A glutamine at the end of a helix, next to a patch of leucines and alanines, marks the site studied here on nitrogen regulatory protein P-II from Spirochaetales. The binder is an antibody Fv, numbered sequentially along each chain. All structures and binding outcomes are predictions from modeled interfaces, not measurements.

Target: MKRMEIILNQSIEEDFSEACRLQSVGAHFTKIPSVQGNGFSGPKKGDGVWPQLNACFVIYCSDAECKKIAAIVNLLRKTYPKEGIACFVAPEDFNAV

Starting design: VH: DVQLQESGPSLVKPSQTLSLTCSVTGDSIKNSAWSWIRKFPGNRLEYMGYVFSSPLKVYNPSLKSRISITRDTSKNQYYLDLNSVTTEDTATYYCANTQLDYWGQGTLVTVSA VL: DIVLTQSPATLSVTPGNSVSLSCRASQSISDELHWYQQKSHESPRLLIKAASELMSGIPSRFSGSGSGTDFTLSINSVETEDFGMYFCQQDLDLTYTFGGGTKLEIK

Folding the sequences together gives this model.
């Protein structure tokens, strides 16, 4: 099992969600909306100076599903080269109780 | 019921651009991702590429410098442009949804001098 | 690219007999393998999704099995309308590919 964290601009979260749905991946996710952050593309704070916000997707998935979601993230990076899209993968077993 | 219909020329000269239209009825093209597939004379199928409702697009790497797939949601149509065609691009071209459970009837395009 | 190898290329069968068609993937694709039928002068038709899910309206004589790299489409008691081309297709990665096809023909 893998744990993925994908952090991206709210403006492209629907692109990510659609691509995942059409690939039948990431159906079991937690979305943390309206998160602040500071990345290579600049601050996203949801205020009058830095009005943009991020969303964070946390996805627990198989190795095969992880590869598909990572491929979707890479497609988003190519499509939106000025966006700082983060994708973190925690390797190994999760023994959740 | 979703229905797809290909339209465009049946004959294209080498080096020109092959342009096809897929007209979709029974659903809005915004609700799915849409594909172009072709069948060569040897009965080989090739998945050419597809577009999402977003700016995301996926193209077969063998075609990526020549292929463009676009859409017009106001007409409920999407399009294939294949640049710089050769006789090896002679095939039956199909439009389909990305899950490939709805297909058009196909249109034969011959590339010949 | 994920390569799908279908065998045999041609399969001759007398109606009423059962057959199995093979599709082998160059790497594990989990259950992300789909089967299509294409009769002469028709568009392909989806038969089996996700290795084993029979589509609505497809006769129960069709079934699919396998996972990983080796997949099988089975037709019990082949009928005359079943002759034609059969293709497998994968969608594990974003670059979808088809197998080379198996022609099912009357013996």
């Amino acid at each position: 099992m893998k744990r993925m964290e994908i952090i991206l601009n709210q403006s492209i979260e629907e692109d990510f969600s659609e691509a995942c749905r059409l690939q039948s991946v990431g159906a079991h996710f937690t979305k943390i909306p309206s998160v602040q952050g500071n990345g290579f593309s600049g601050p996203k704070k949801g205020d009058g100076v830095w009005p943009q916000l991020n969303a964070c997707f946390v996805i627990y998935c198989s190795d095969a599903e992880c590869k598909k979601i990572a491929a979707i993230v890479n497609l988003l990076r190519k499509t939106y080269p000025k966006e700082g899209i983060a994708c973190f993968v925690a390797p190994e077993d999760f023994n959740a109780v | 019921d979703v229905q797809l219909q290909e339209s465009g020329p049946s004959l294209v000269k080498p080096s020109q651009t092959l342009s096809l239209t897929c007209s979709v009825t029974g659903d809005s093209i915004k609700n799915s991702a849409w594909s172009w597939i072709r069948k060569f004379p040897g009965n080989r199928l090739e998945y050419m590429g597809y577009v999402f409702s977003s700016p995301l697009k996926v193209y077969n790497p063998s075609l990526k410098s020549r292929i463009s797939i676009t859409r017009d949601t106001s007409k409920n149509q999407y399009y294939l442009d294949l640049n710089s065609v050769t006789t090896e691009d002679t095939a039956t071209y199909y439009c389909a949804n990305t899950q490939l459970d709805y297909w058009g009837q196909g249109t034969l395009v011959t590339v010949s001098a | 690219d994920i390569v799908l190898t279908q065998s045999p290329a041609t399969l001759s069968v007398t109606p009423g007999n059962s057959v199995s068609l093979s599709c082998r993937a160059s790497q594990s694709i989990s259950d992300e393998l789909h089967w299509y039928q294409q009769k002469s002068h028709e568009s392909p038709r989806l038969l089996i999704k996700a290795a084993s899910e029979l589509m609505s309206g497809i006769p129960s004589r069709f079934s699919g099995s396998g996972s990983g790299t080796d997949f099988t489409l089975s037709i019990n008691s082949v009928e005359t309308e079943d002759f034609g081309m059969y293709f497998c297709q994968q969608d594990l990665d974003l670059t979808y590919t088809f197998g080379g096809g198996t022609k099912l023909e009357i013996k």

Binder residues are labeled heavy or light, and unlabeled residues are the target's. Initially, heavy CDR-H2 lies against D15, E18, A19, L22 and L75, light Y96 hydrogen-bonds to the glutamine, Q23, and light E32 pairs with K68. Each variant is built on the running best and compared with it.

With heavy F52Y, light L94I and light Y96T, the binder is predicted to hold the target less firmly. The added hydroxyl of heavy Y52 hydrogen-bonds to Q23, but light T96 loses its bond to that residue and light I94 no longer touches Q23 or I72. The light-chain losses may outweigh the gain.

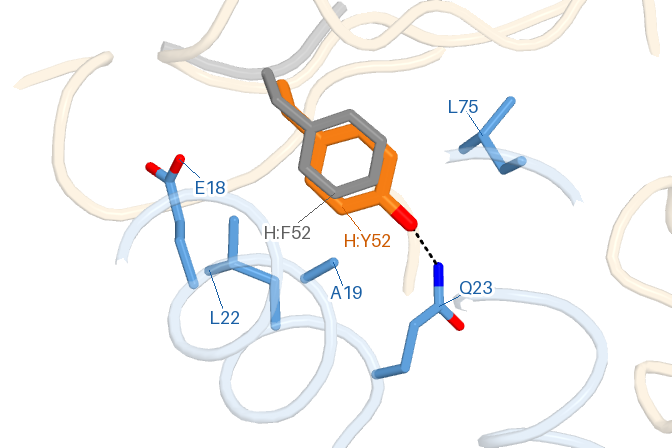
Heavy F52Y near A19, L22 and Q23, with the old side chain gray, the new one orange and target residues blue. Throughout, dashed lines are the polar contacts of just the one model drawn; a bond that most other predictions lack is treated as absent in the text.

With heavy F52R, K57I and Q99E, the binder is expected to bind far less tightly. No reliable complex emerges. Arginine may be a poor replacement for the ring that covers nonpolar A19 and L22.

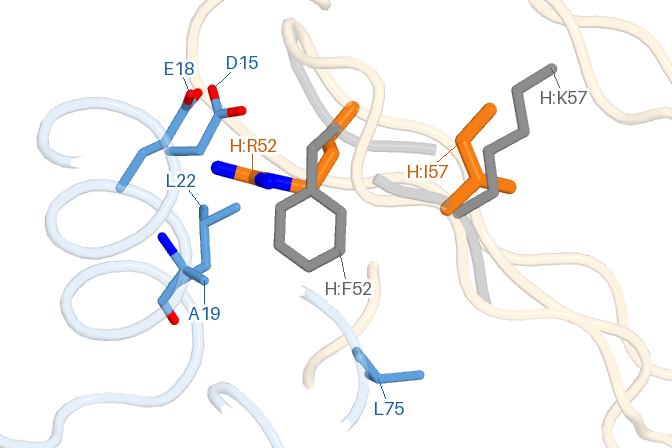
Heavy F52R and K57I near E18, A19, L22 and L75.

As for heavy S32K, L56D and K57M, predicted binding ends up much worse. The placement is uncertain, but aspartate at heavy 56 would put a negative charge where leucine meets acidic D15 and hydrophobic L75 and L76.

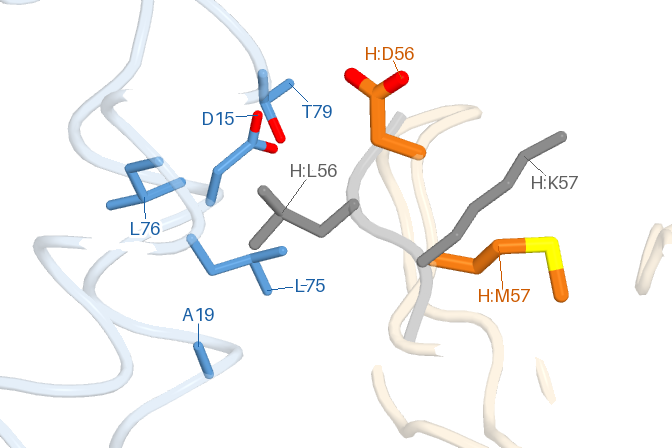
Heavy L56D and K57M near D15, L75 and L76.

The set heavy F52K, P55N and L56Y greatly underperforms the running best in the prediction. It replaces three nonpolar CDR-H2 contacts at once, including proline against Y80, and leaves no dependable structure from which to separate their effects.

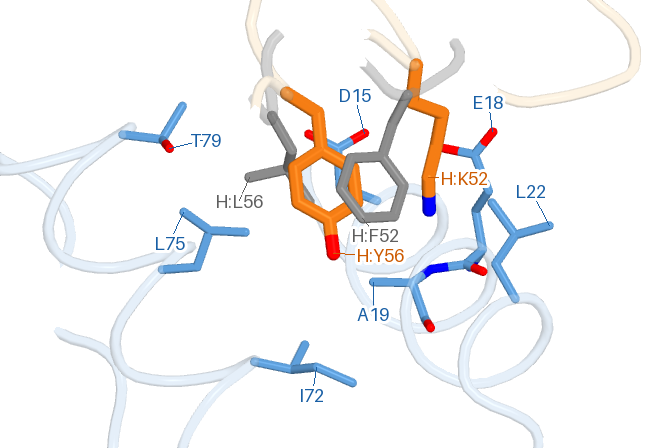
Heavy L56Y and F52K, overlaid on the earlier pose, near D15, L22 and L75.

For heavy N31D, heavy P55K and light L94H, the computed consequence is a large loss of binding. The complex is poorly defined. Polar histidine may not suit the largely hydrophobic surface of A71, I72 and L75 that light L94 covers.

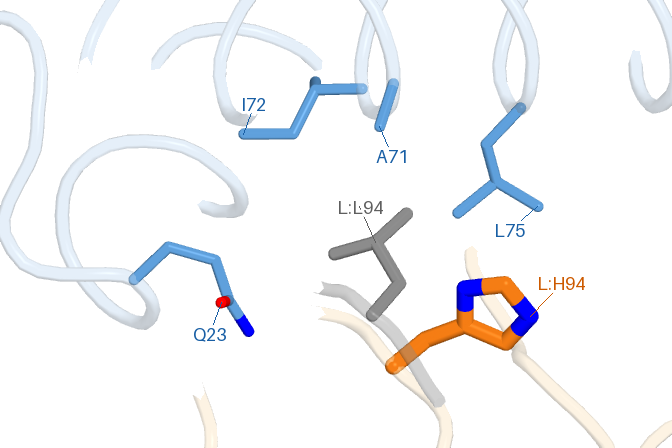
Light L94H, overlaid on the earlier pose, near Q23, A71, I72 and L75.

Judged against the running best, the heavy K30I, heavy S53D and light D91E variant has a looser predicted hold. Light E91 keeps the backbone hydrogen bond to K68. Heavy D53, however, trades serine's hydrogen bonds to E18 for a like charge beside it, making repulsion the likely cause.

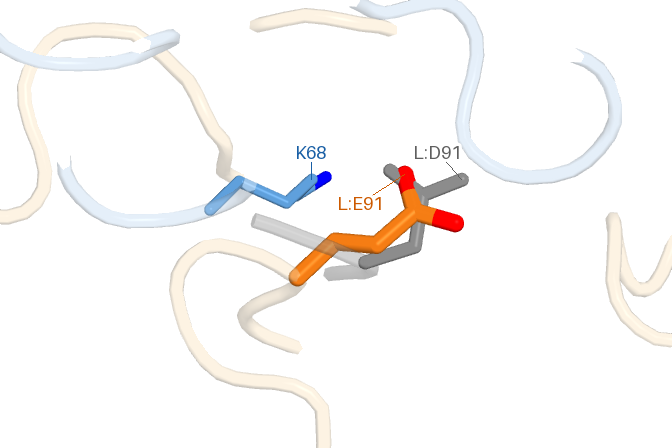
Light D91E beside K68.

With heavy F52N, heavy S54N and light D91N, the modeled binder holds the target far less firmly and finds no convincing position. Asparagine at heavy 52 carries no charge, so losing the ring over A19 and L22 may itself be costly.

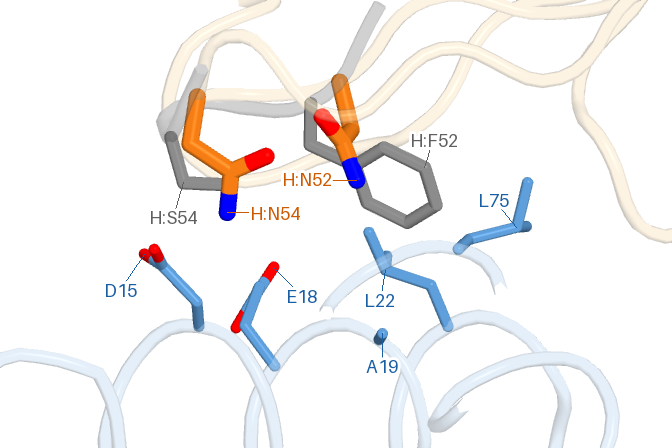
Heavy F52N and S54N near D15, A19 and L22.

With heavy N31V, S53G and V58T, the binder is predicted to bind much less tightly. No contacts can be assigned, but glycine removes the hydroxyl that bonds to E18, and threonine brings polarity to the contact with L75.

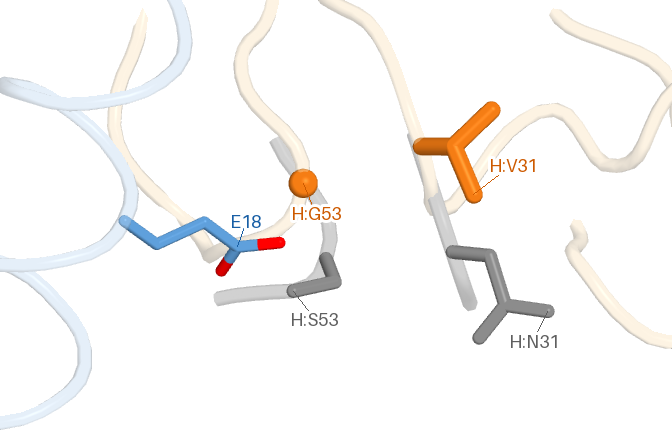
Heavy S53G and N31V near E18.

As for heavy L56F, light D93Y and light Y96I, computed binding is far worse. Although the geometry is unresolved, phenylalanine may crowd the space by L75 and T79, and isoleucine cannot reproduce tyrosine's hydrogen bond to Q23.

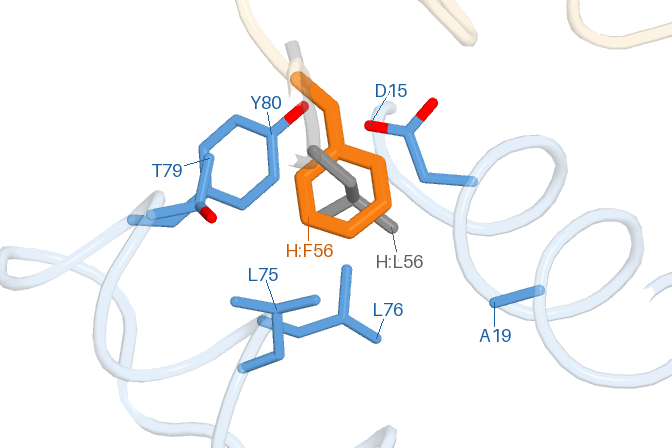
Heavy L56F near D15, L75, L76 and T79.

The combination of heavy A33Y, heavy P55L and light E32D is predicted to fall far below the running best, and it gives no trustworthy complex. Tyrosine adds bulk near L22, leucine replaces the proline against Y80, and shorter aspartate may struggle to reach K68.

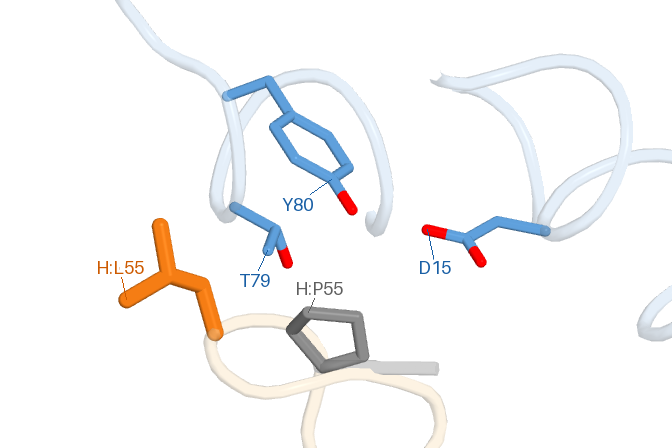
Heavy P55L near D15, T79 and Y80.

For heavy S54R, heavy Q99K and light S30Y, the modeled consequence is a gain in binding. In CDR-L1, tyrosine spreads over D63, A64 and K67, where serine only grazes A64. In CDR-H3, the lysine hydrogen-bonds to S24, while heavy R54 has no stable partner in this model. The added contacts plausibly explain the gain, and all three mutations are carried forward.

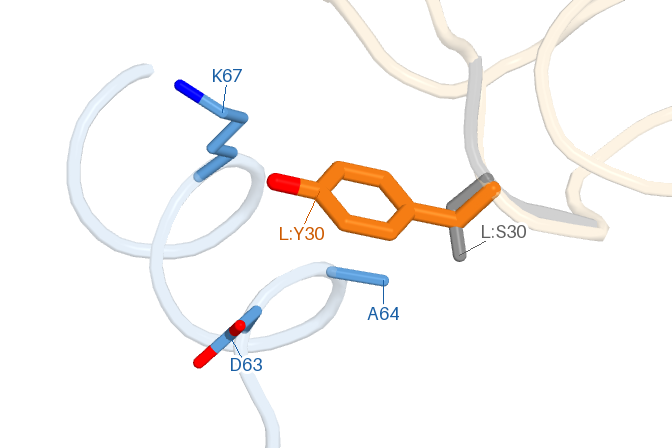
Light S30Y near D63, A64 and K67, with the old binder overlaid on the new pose.

Against this new running best, the heavy K99G, light Y30T and light L94I variant has a much looser predicted hold. Glycine gives up the bond to S24, and threonine retains only A64 of tyrosine's partners. Light I94 touches A71 and L75 as leucine does here, which points to the two shortened side chains.

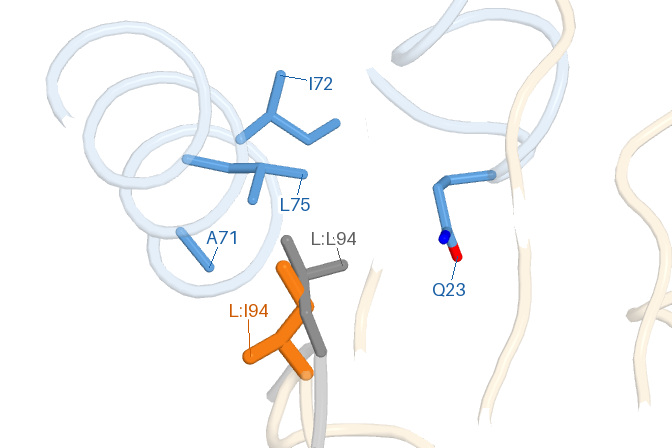
Light L94I near Q23, A71, I72 and L75.

With heavy S32D, F52Y and T98L, the binder is expected to hold the target more firmly. Heavy Y52 lies on E18, A19 and L22 and hydrogen-bonds to Q23, heavy L98 adds a hydrophobic contact with L22, and heavy D32 stays peripheral. Heavy Y50 also bonds to Q23 and heavy R54 now engages D15, although heavy K99 releases S24. All three mutations are kept. Heavy F52Y also appears in the first variant, so its earlier companions may account for that loss.

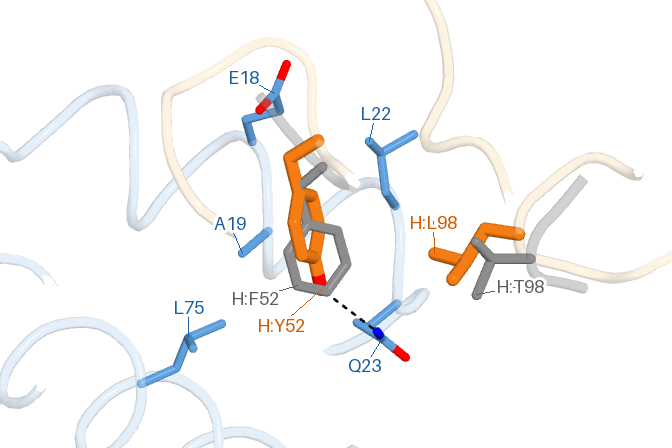
Heavy F52Y and T98L near E18, A19, L22 and Q23.

With heavy Y50H, light L92M and light Y96D, the modeled binder appears to bind about as tightly. Methionine preserves leucine's contacts with A64 and K67, and heavy L98 reaches Q23, but two tyrosine hydrogen bonds to Q23 disappear. Those bonds seem dispensable in this setting. The running best is unchanged.

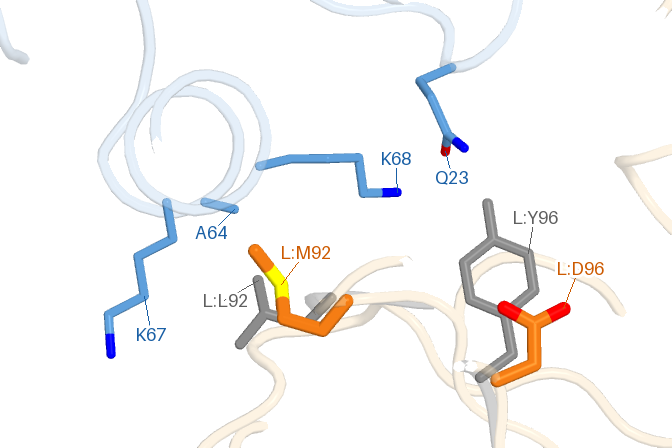
Light L92M and Y96D near Q23, A64, K67 and K68.

As for heavy L98F, light Y30F and light L94R, predicted binding ends up far worse. Heavy F98 still covers L22, and light F30 keeps D63 and A64 but loses K67. Light R94 abandons all of leucine's contacts with Q23, A71, I72 and L75, probably because a charge suits that surface poorly.

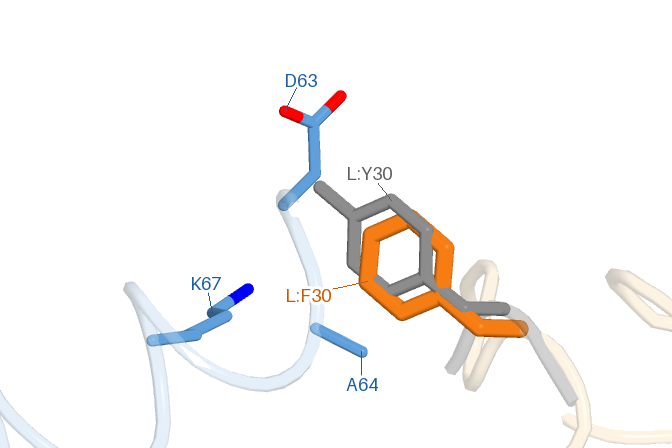
Light Y30F near D63, A64 and K67.

The set heavy N31S, R54Q and L98T underperforms the running best in the model. Neutral glutamine loses arginine's salt bridge to D15 and its contacts with E14 and E18, and threonine withdraws from L22. Heavy S53 also loses its bonds to E18, suggesting that CDR-H2 sits less well on this acidic stretch.

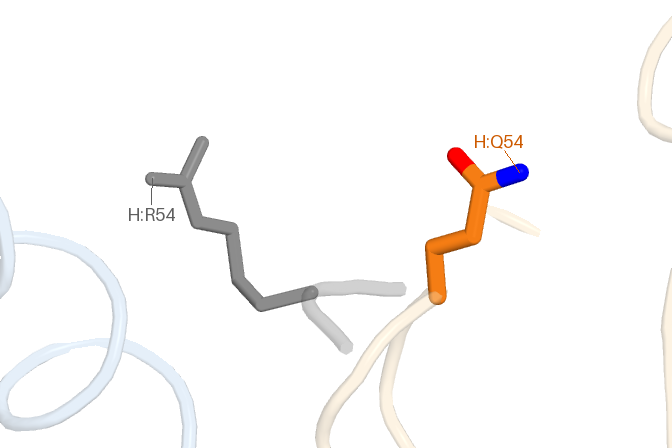
Heavy R54Q, with the old binder overlaid on the new pose and no target residue close enough to draw.

For heavy L56P, light D91S and light L92F, the predicted consequence is a gain. Proline keeps D15, L75 and T79, giving up L76, and may stiffen CDR-H2. Light S91 exchanges a salt bridge with K68 for a backbone hydrogen bond, while the larger light F92 extends from A64 and K67 onto K68. New hydrogen bonds join heavy R54 to the S11 backbone, heavy K99 to S24 and light Y30 to K67. The three mutations advance together, with their individual shares unknown.

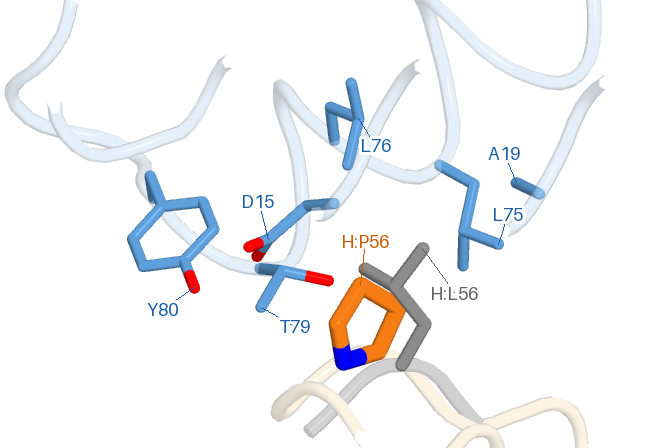
Heavy L56P near D15, L75, L76 and T79.

Judged against the running best, the heavy P55G, light I29V and light Y96R variant's predicted hold is about the same. Arginine takes over tyrosine's hydrogen bond to Q23, and light 29 remains out of contact. Glycine loses Y80 with no evident net cost, and the running best stands.

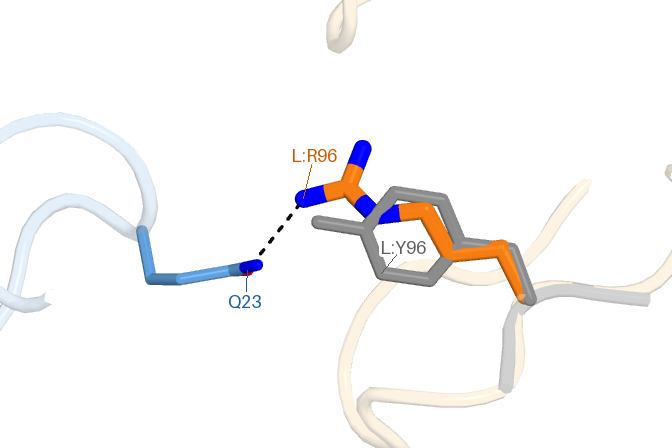
Light Y96R beside Q23.

The overall best design carries heavy S32D, F52Y, S54R, L56P, T98L and Q99K with light S30Y, D91S and L92F. It has a confidently modeled interface and is predicted to bind far better than the start.

Final design: VH: DVQLQESGPSLVKPSQTLSLTCSVTGDSIKNDAWSWIRKFPGNRLEYMGYVYSRPPKVYNPSLKSRISITRDTSKNQYYLDLNSVTTEDTATYYCANLKLDYWGQGTLVTVSA VL: DIVLTQSPATLSVTPGNSVSLSCRASQSIYDELHWYQQKSHESPRLLIKAASELMSGIPSRFSGSGSGTDFTLSINSVETEDFGMYFCQQSFDLTYTFGGGTKLEIK

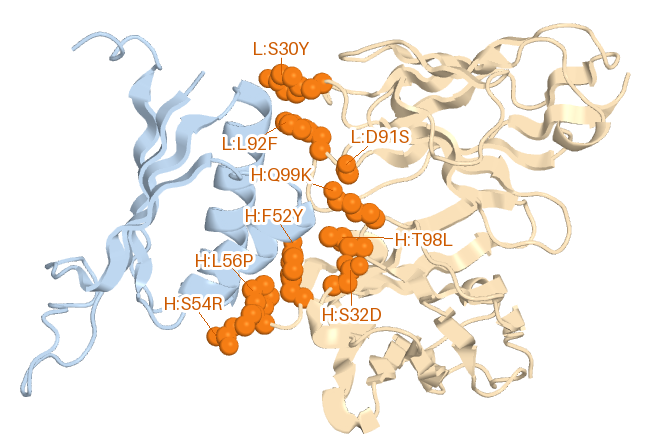
The final complex, with the target pale blue, the binder pale orange and side chains that differ from the start as orange spheres.

The predictions favor a hydrophobic center with matched polar edges, though no mutation is tested alone. The center takes an aromatic ring at heavy 52 over A19 and L22, ideally a tyrosine that also bonds to Q23, and leucine at heavy 98 against L22. Light L94 covers A71, I72 and L75, with compact nonpolar residues at heavy 56 and 58 completing the contact with L75.

At the acidic edge, the models favor arginine at heavy 54 for E14 and D15 and serine at heavy 53 for E18. At the basic edge, they favor aromatics at light 30 and 92 over A64, K67 and K68, with light E32 pairing with K68. Heavy K99 adds a bond to S24, while heavy 50, heavy 55 and light 96 tolerate some change.

Changes to avoid are those that accompany predicted losses: charged or small polar residues at heavy 52, acids at heavy 53 or 56, bulky rings at heavy 56, histidine or arginine at light 94, and shortening of the side chains at light 30 and heavy 98.